# Fitting an antibody to a mixed helical surface on an Hpt domain

A surface that interleaves hydrophobic and charged side chains poses a double problem: a binder must shield the former from water without burying the latter unpaired. The site studied here, on an Hpt domain-containing protein from Paracoccaceae, was of this kind, with leucines and aromatic rings set among acidic and basic residues on largely helical ground. The binder was an antibody Fv. All structures and verdicts on binding were predicted computationally, and none was measured.

Target sequence: MRMTGGVRMLPGGIAGALQRAGIGPDDGTLDVMAFETILAEFGPDLLSRVAASFRAEAQGALDALDTAVAARDAVAAGQQCHFIKGSALYLALGRLSGLCERLEGEARSGECPGPDAAASLRAEVIHGLDALIALGLLTDR

Starting design: VH: EVQLQESGPSLVKPSQTLSLTCSVTGVSIKLKLLNWIRKFPGNKFEYMGYILNPRFIFYNPSLKSRISFTRDTSKNQFYLKLNSVTTEDTATYYCAIHPRGIWGAGTTVTVSS VL: DVVMTQSPVSLPVSLGDQASISCRSSQSLVDSNGDNALHWFLQKPGQSPKLLIYKASIRASGVPDRFSGSGSGTDFTFKISRVEAEDLGVYFCFQTKQDLITFGGGTKLEIK

Structure prediction before any mutation:
């Protein structure tokens, strides 16, 4: 049985854990400085529950985004980007939150995200979830 | 300097809704654990819960049917509503920001007819 | 719910004495990082609570070194090595292991 320790117990720290998962510690998937601040403020157990909540809600948000994109509903698309952005910020998923912010801004100006943008955001959610698993905040399922 | 200030009525009648505001200066409430706690007469503290964001809220199960939390990041404020109050809700109410454990000075609310 | 049992309820002291306060939890407070999610604060009348010790043994910023905490798991102790007049008030332990934070009943530190 493999025992999973908290983030503080990771061999090689945060960077080591990300590298073992094939995630560059400097590629922007995780904003490490923001993550360390959030971890210190919330503790590992609360942060794991935040991560689990994000995983549980992300599929629905991505599906709603796809629906909004197909309907060319810029307002609805922007709302989903805003929701995912907020969730990503609490987990220091910097690249994901940055993509969401850009797409939300475009939607607010009347430009509905296209299917390629929605696919990119879905891929970035998967990358973020992989980072959270590597950090021990989520179990691999 | 971070400061929290509770505001709202000091007297509420039974069956009414208690509404309190926590006003925060010196730090943004974004990405913070925003807590409500009350202290009953006799030095008994009760944790009421927290709001992290509108989709991540914890309510004390003993209060869950009557309580709600909201926030307004543009005003840097967060809010408590407690419905259907009774005299047992008479307490000093505090807001707090985790993890520094910074609390307001508290506001005393009496529930009386 | 995690029940926090704090003793004594009242602790009369003379200035310069050592003070010792016990806190016991109904469940282990060790989190997934191996830290004890047990904390201590002081409240004086009309004032906000002031955090003194967090994670069982770490002094908060600006807290004098006469204050200390120890213990692990379910049994914790808070000590003041030499009580000063400004230390009088009510001391509380509380746990943050669970979302439902729970508090000890308090210990009033007062002059004999």
């Amino acid at each position: 049985m493999r025992m999973t320790g908290g983030v503080r117990m990771l061999p090689g720290g945060i960077a080591g854990a990300l590298q073992r998962a094939g995630i560059g510690p400097d590629d922007g998937t995780l904003d490490v400085m923001a993550f360390e601040t959030i971890l210190a403020e919330f503790g590992p157990d609360l942060l794991s529950r935040v991560a689990a909540s994000f995983r549980a809600e992300a599929q629905g948000a991505l599906d709603a985004l796809d629906t909004a994109v197909a309907a060319r509903d810029a307002v609805a698309a922007g709302q989903q980007c805003h929701f995912i952005k907020g969730s990503a910020l609490y987990l220091a998923l910097g690249r994901l939150s940055g993509l969401c912010e850009r797409l939300e801004g475009e939607a607010r100006s009347g430009e509905c995200p296209g299917p390629d943008a929605a696919a990119s955001l879905r891929a970035e959610v998967i990358h973020g979830l992989d980072a959270l698993i590597a950090l021990g905040l989520l179990t691999d399922r | 300097e971070v400061q929290l200030q509770e505001s709202g009525p000091s007297l509420v009648k039974p069956s009414q809704t208690l509404s309190l505001t926590c006003s925060v200066t010196g730090v943004s409430i974004k990405l913070k654990l925003l807590n409500w706690i009350r202290k009953f007469p006799g030095n008994k503290f009760e944790y009421m819960g927290y709001i992290l964001n509108p989709r991540f809220i914890f309510y004390n199960p003993s209060l869950k049917s009557r309580i709600s939390f909201t926030r307004d990041t543009s005003k840097n404020q967060f809010y408590l509503k407690l419905n259907s109050v009774t005299t047992e809700d008479t307490a000093t109410y505090y807001c707090a920001i985790h993890p520094r454990g910074i609390w307001g000075a508290g506001t005393t609310v009496t529930v009386s007819s | 719910d995690v029940v926090m049992t704090q003793s004594p309820v009242s602790l009369p002291v003379s200035l310069g004495d050592q003070a010792s306060i016990s806190c016991r939890s109904s469940q282990s407070l060790v989190d997934s990082n191996g830290d004890n999610a047990l904390h201590w604060f002081l409240q004086k009348p009309g004032q906000s609570p002031k955090l003194l010790i967090y994670k069982a043994s770490i002094r908060a910023s600006g807290v004098p070194d006469r204050f200390s905490g120890s213990g692990s798991g379910t049994d914790f102790t808070f000590k003041i090595s030499r009580v000063e007049a400004e230390d009088l008030g009510v001391y509380f332990c509380f746990q943050t292991k669970q979302d439902l934070i729970t508090f000890g009943g308090g210990t009033k530190l007062e002059i004999k």

Numbering runs sequentially along each chain rather than by an antibody scheme. Binder residues are labelled heavy-chain or light-chain, and unlabelled residues belong to the target. Each trial edited the best design so far, called the reference, and was compared with it.

## Trial 1

Heavy-chain H98→L and light-chain D31→Q left the modelled interaction essentially unchanged. In CDR-H3, leucine gave up the histidine's packing and hydrogen bond at target E41. In CDR-L1, the longer, neutral glutamine settled against P44 and D45, which aspartate had only grazed. Loss and gain may have cancelled, and the starting design remained the reference.

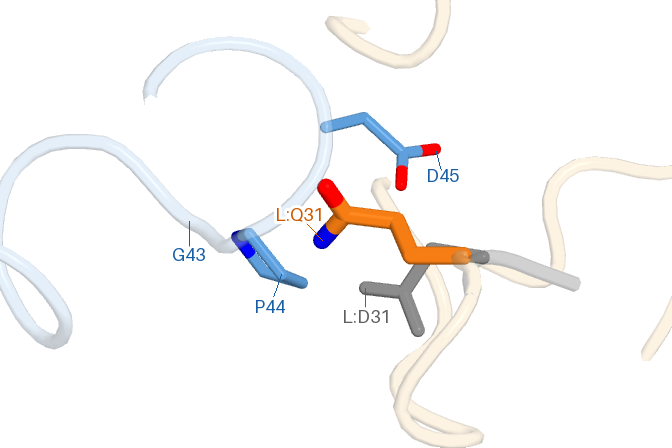
Light-chain D31→Q near target G43, P44 and D45, with the old side chain gray, the new one orange and target residues blue. Dashes in these pictures mark polar contacts in a single prediction; a bond that most other predictions lack is treated as absent in the text.

## Trial 2

With heavy-chain L31→G, R55→T and H98→I, the modelled interaction became weaker. Glycine surrendered the CDR-H1 leucine's packing against target L89 and Y90, and isoleucine could not make the histidine's hydrogen bond to E41. Threonine still rested on F83. The losses probably went uncompensated, although no single edit could be blamed, and none was kept.

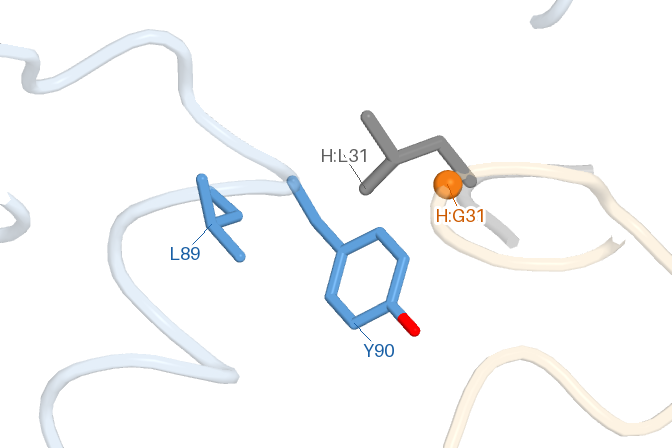
Heavy-chain L31→G beside target L89 and Y90.

## Trial 3

Heavy-chain L52→I, together with light-chain D31→N and D99→P, weakened the modelled interaction greatly. No reliable binding arrangement emerged, so new contacts could not be read. The CDR-H2 leucine had lain against target F42 and Y90, and the CDR-L3 aspartate had paired with R49. Proline removed that charge and restricts the backbone, making it a plausible culprit. The reference stood.

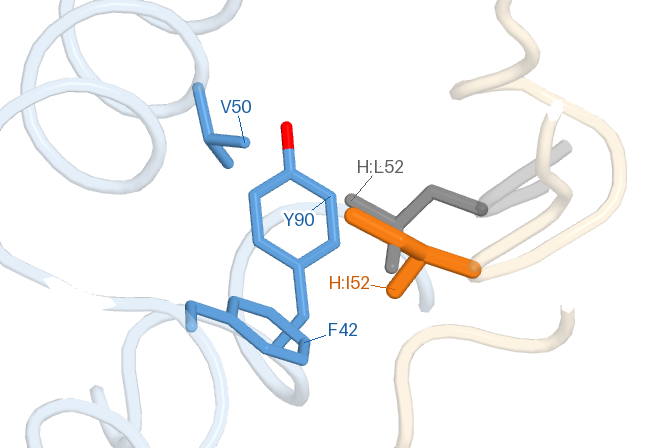
Heavy-chain L52→I near target F42, V50 and Y90.

## Trial 4

The combination of heavy-chain L31→G, N53→K and P99→R made the modelled interaction stronger. Lysine in CDR-H2 kept the asparagine's contact with target Y90 and, being longer and positive, formed a salt bridge with E57. Arginine in CDR-H3 brushed E41 and L46, where proline had made no steady contact. Glycine again gave up packing on L89 and Y90, evidently an affordable loss here. The salt bridge was a likely contributor, though it was not tested alone. All three edits entered the reference.

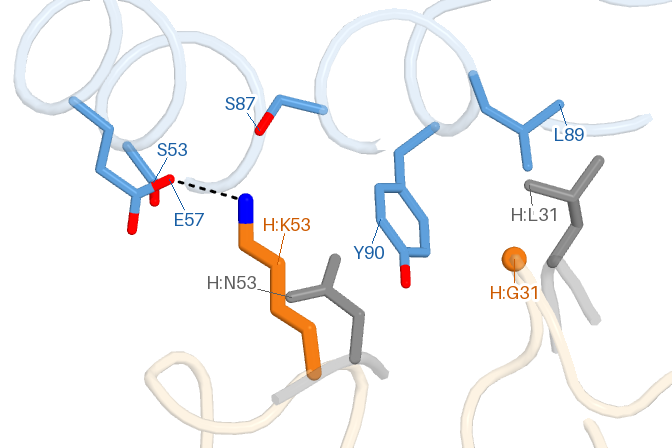
Heavy-chain L31→G and N53→K near target S53, E57, L89 and Y90.

## Trial 5

Heavy-chain L52→I and light-chain N33→W strengthened the modelled interaction, and both were carried forward. The CDR-L1 asparagine had hydrogen-bonded to the backbone of target V7 and R8. Tryptophan instead spread across M9, L10, L39 and P44, a nonpolar patch suited to a broad ring. Isoleucine exchanged V50 for L46 while retaining F42 and Y90, suggesting that it had not by itself caused the collapse in trial 3.

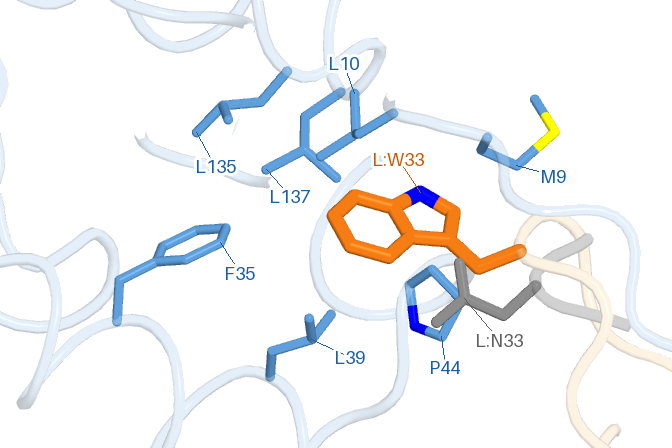
Light-chain N33→W among target M9, L10, L39 and P44.

## Trial 6

After heavy-chain L33→R and light-chain K97→D and D99→Q, the modelled interaction was far weaker. The complex could not be placed with confidence. The CDR-H1 leucine had packed against target F42, an awkward neighbourhood for a buried charge. In CDR-L3, the edits reversed the charge paired with D45 and neutralised the one paired with R49. Any of these could have mattered, and all were discarded.

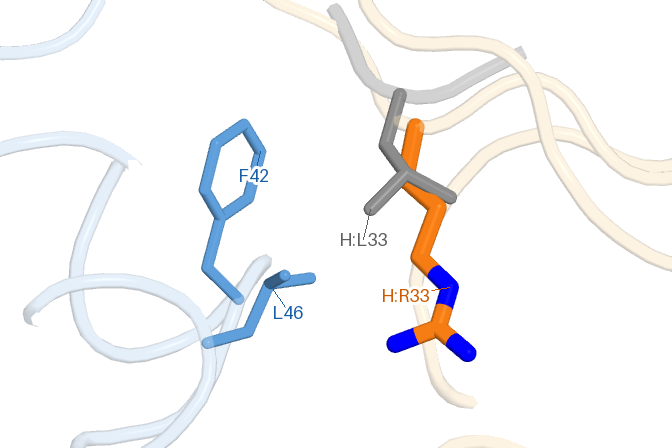
Heavy-chain L33→R near target F42 and L46.

## Trial 7

Heavy-chain G31→D, L33→I and F56→E produced a much weaker modelled interaction. The CDR-H2 phenylalanine had covered target L46, R49, V50 and S53, whereas glutamate scarcely reached R49 and S53. A nearby opposite charge apparently could not replace that packing. Aspartate lost the glycine's backbone hydrogen bond to Y90, while isoleucine kept F42 and added L46. The reference was retained.

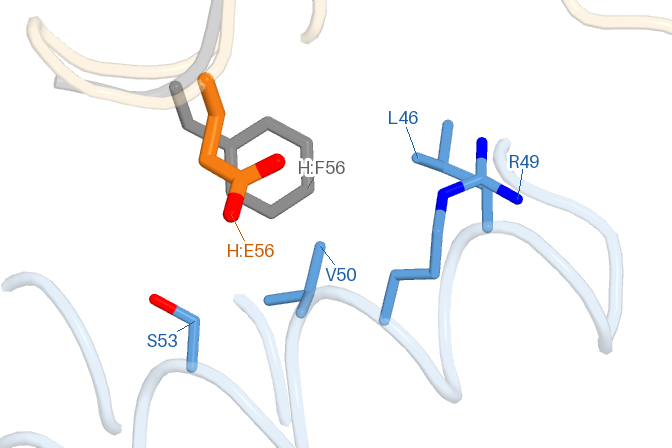
Heavy-chain F56→E facing target L46, R49, V50 and S53.

## Trial 8

The modelled interaction grew stronger with heavy-chain K32→R and H98→V and light-chain L29→I. The new side chains themselves explained little: arginine only skimmed target E41, F42 and Y90, valine lost the histidine's contact with E41, and the light-chain position touched nothing steadily before or after. Their neighbours, however, closed around E41. Heavy-chain L33 gained a backbone hydrogen bond to it, and heavy-chain I97 and R100 packed against it. The benefit may therefore have come from loop repositioning. This design became the reference.

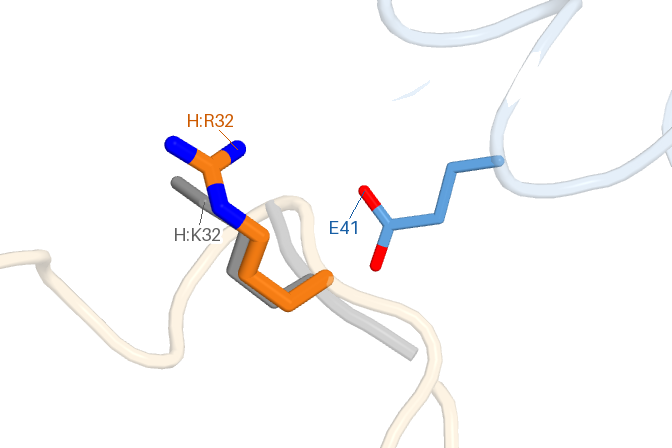
Heavy-chain K32→R near target E41.

## Trial 9

Heavy-chain R32→N and F56→Y, with light-chain I58→F, gave a weaker modelled interaction and were not kept. Tyrosine held target L46 and V50 but lost R49 and S53, perhaps because its hydroxyl shifted the ring. Asparagine now packed on E41, and the CDR-L2 phenylalanine reached R8, but these additions did not rescue the design.

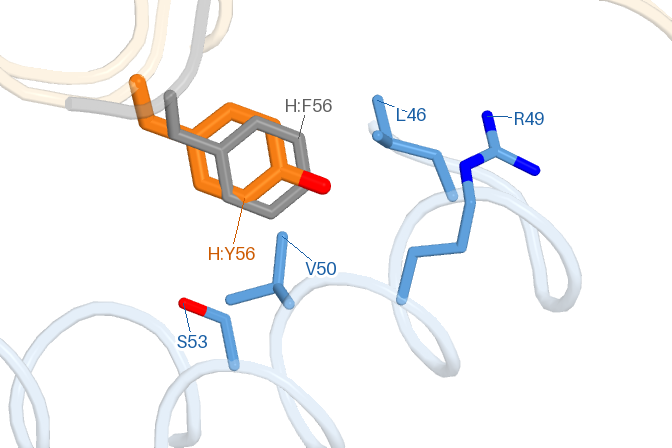
Heavy-chain F56→Y against target L46, R49, V50 and S53.

## Trial 10

Introducing heavy-chain R32→P and R100→K alongside light-chain K97→P weakened the modelled interaction. Lysine packed on target E41 as arginine had, and the heavy-chain proline remained peripheral. The light-chain proline removed the salt bridge to D45, and the acidic light-chain D31 now lay close to that same carboxylate. Trading attraction for repulsion was a plausible cost. The reference did not change.

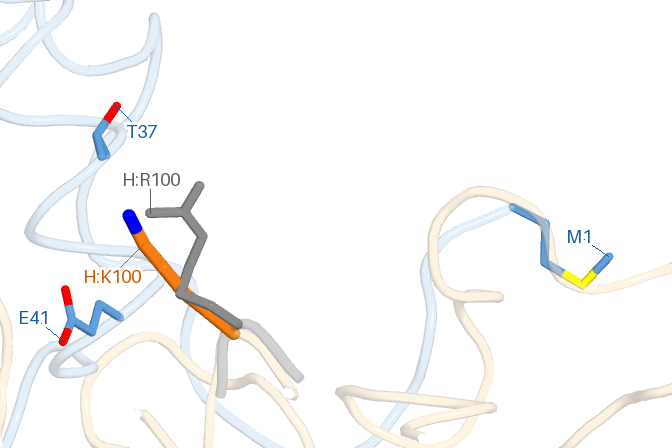
Heavy-chain R100→K near target T37 and E41.

## Trial 11

Heavy-chain R99→Q and light-chain G34→E and Y54→W made no appreciable difference to the modelled interaction. Glutamine shifted the arginine's packing from target E41 and F42 to A40 and E41, and its hydrogen bond from the backbone of F42 to that of E41. A positive charge thus seemed dispensable there. The framework tryptophan newly met A40, while glutamate only brushed M3. The edits were set aside.

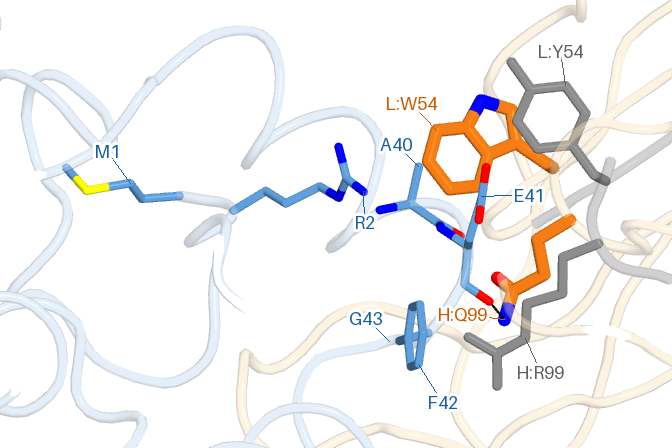
Heavy-chain R99→Q and light-chain Y54→W near target A40, E41 and F42.

## Trial 12

A weaker modelled interaction followed heavy-chain L33→A and Y50→W with light-chain K55→R. Alanine kept only target F42, losing the leucine's packing on E41 and L46 and its backbone hydrogen bond. Tryptophan contacted L46 as tyrosine had, but heavy-chain F56 lost touch with that residue. The CDR-L2 arginine merely grazed A40. Poorer coverage of L46 may have outweighed a new salt bridge from heavy-chain R32 to E41, and the reference stayed.

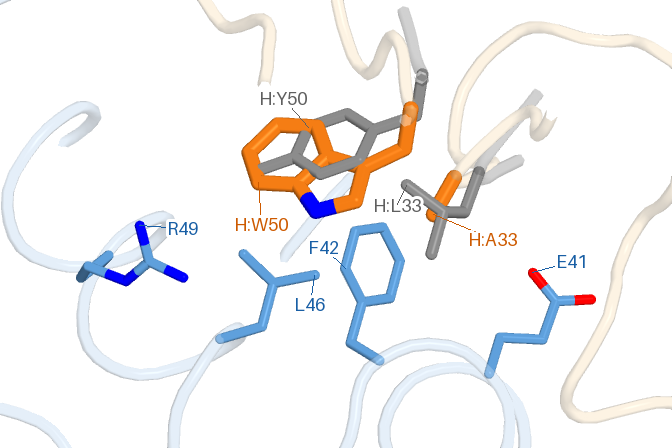
Heavy-chain L33→A and Y50→W around target E41, F42, L46 and R49.

## Trial 13

Heavy-chain L33→E and light-chain S32→T and D35→N left the modelled interaction far weaker. Glutamate still lay against target F42 and L46 but lost the backbone hydrogen bond to E41. A carboxylate on that hydrophobic pair, near another acid, was probably costly. Threonine preserved and extended the serine's contact with D45, and asparagine, like the aspartate before it, barely engaged the target. None was adopted.

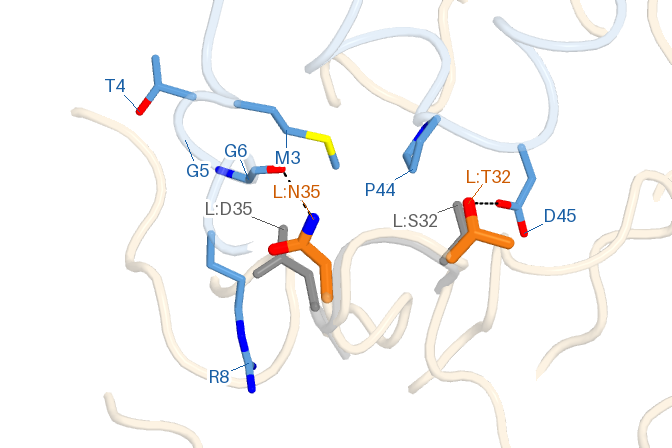
Light-chain S32→T and D35→N near target G6, R8, P44 and D45.

## Trial 14

Heavy-chain F56→L, combined with light-chain D31→L and S32→D, sharply weakened the modelled interaction. The heavy-chain leucine retained only target V50, suggesting that hydrophobicity without the ring's reach was insufficient. The light-chain leucine lost P44. Aspartate replaced the serine's hydrogen bond to D45 with a like-charge encounter, and the salt bridge from light-chain K97 to D45 disappeared. The reference was kept.

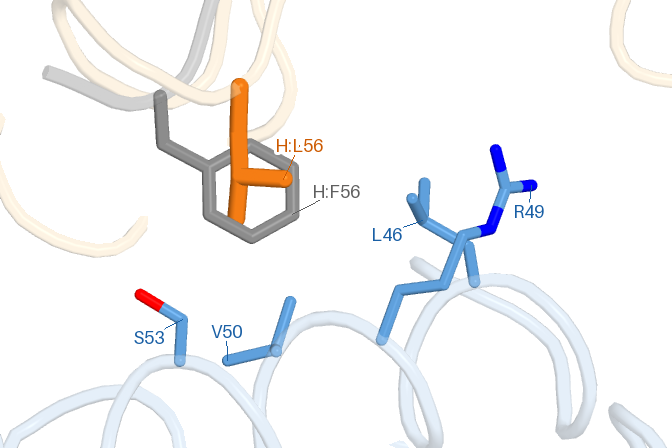
Heavy-chain F56→L facing target L46, R49, V50 and S53.

## Trial 15

With heavy-chain G31→T and I52→R, the modelled interaction became much weaker. Both positions lost their backbone hydrogen bonds to target Y90. Arginine still touched F42 and Y90 but not L46, and heavy-chain F56 withdrew from R49 and S53. A long, charged side chain seemed ill suited to this nonpolar centre, though threonine may have shared the blame. Both edits were dropped.

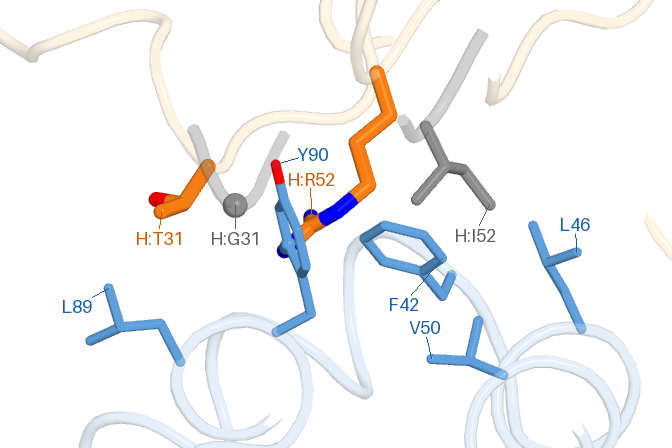
Heavy-chain I52→R and G31→T near target F42, L46, L89 and Y90.

## The resulting design and the demands of the site

The best design was that of trial 8, with a confidently predicted interface and a modelled interaction far stronger than at the start. It carried heavy-chain L31→G, K32→R, L52→I, N53→K, H98→V and P99→R, and light-chain L29→I and N33→W.

Final design: VH: EVQLQESGPSLVKPSQTLSLTCSVTGVSIKGRLLNWIRKFPGNKFEYMGYIIKPRFIFYNPSLKSRISFTRDTSKNQFYLKLNSVTTEDTATYYCAIVRRGIWGAGTTVTVSS VL: DVVMTQSPVSLPVSLGDQASISCRSSQSIVDSWGDNALHWFLQKPGQSPKLLIYKASIRASGVPDRFSGSGSGTDFTFKISRVEAEDLGVYFCFQTKQDLITFGGGTKLEIK

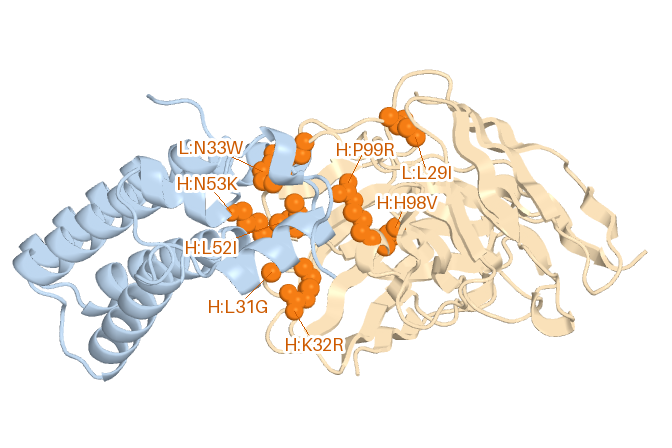
The final complex, with the target pale blue, the binder pale orange and side chains that differ from the start shown as orange spheres.

Because edits came in groups, the preferences of individual positions remained inferences. The predictions favored a hydrophobic centre over target F42, L46, V50 and Y90, supplied by leucine at heavy-chain 33, isoleucine or leucine at heavy-chain 52 and phenylalanine at heavy-chain 56. They also favored tryptophan at light-chain 33 for the patch around L10, L39 and P44. Glycine at heavy-chain 31 suited a backbone approach to Y90, while CDR-H3 enclosed E41.

Around this centre, the predictions favored complementary polar partners: heavy-chain K53 for E57, light-chain K97 and S32 for D45, and light-chain D99 for R49. The changes to avoid were charges in the hydrophobic centre, a smaller side chain at heavy-chain 33, replacement of heavy-chain F56, added acid beside D45, and removal of either CDR-L3 salt bridge.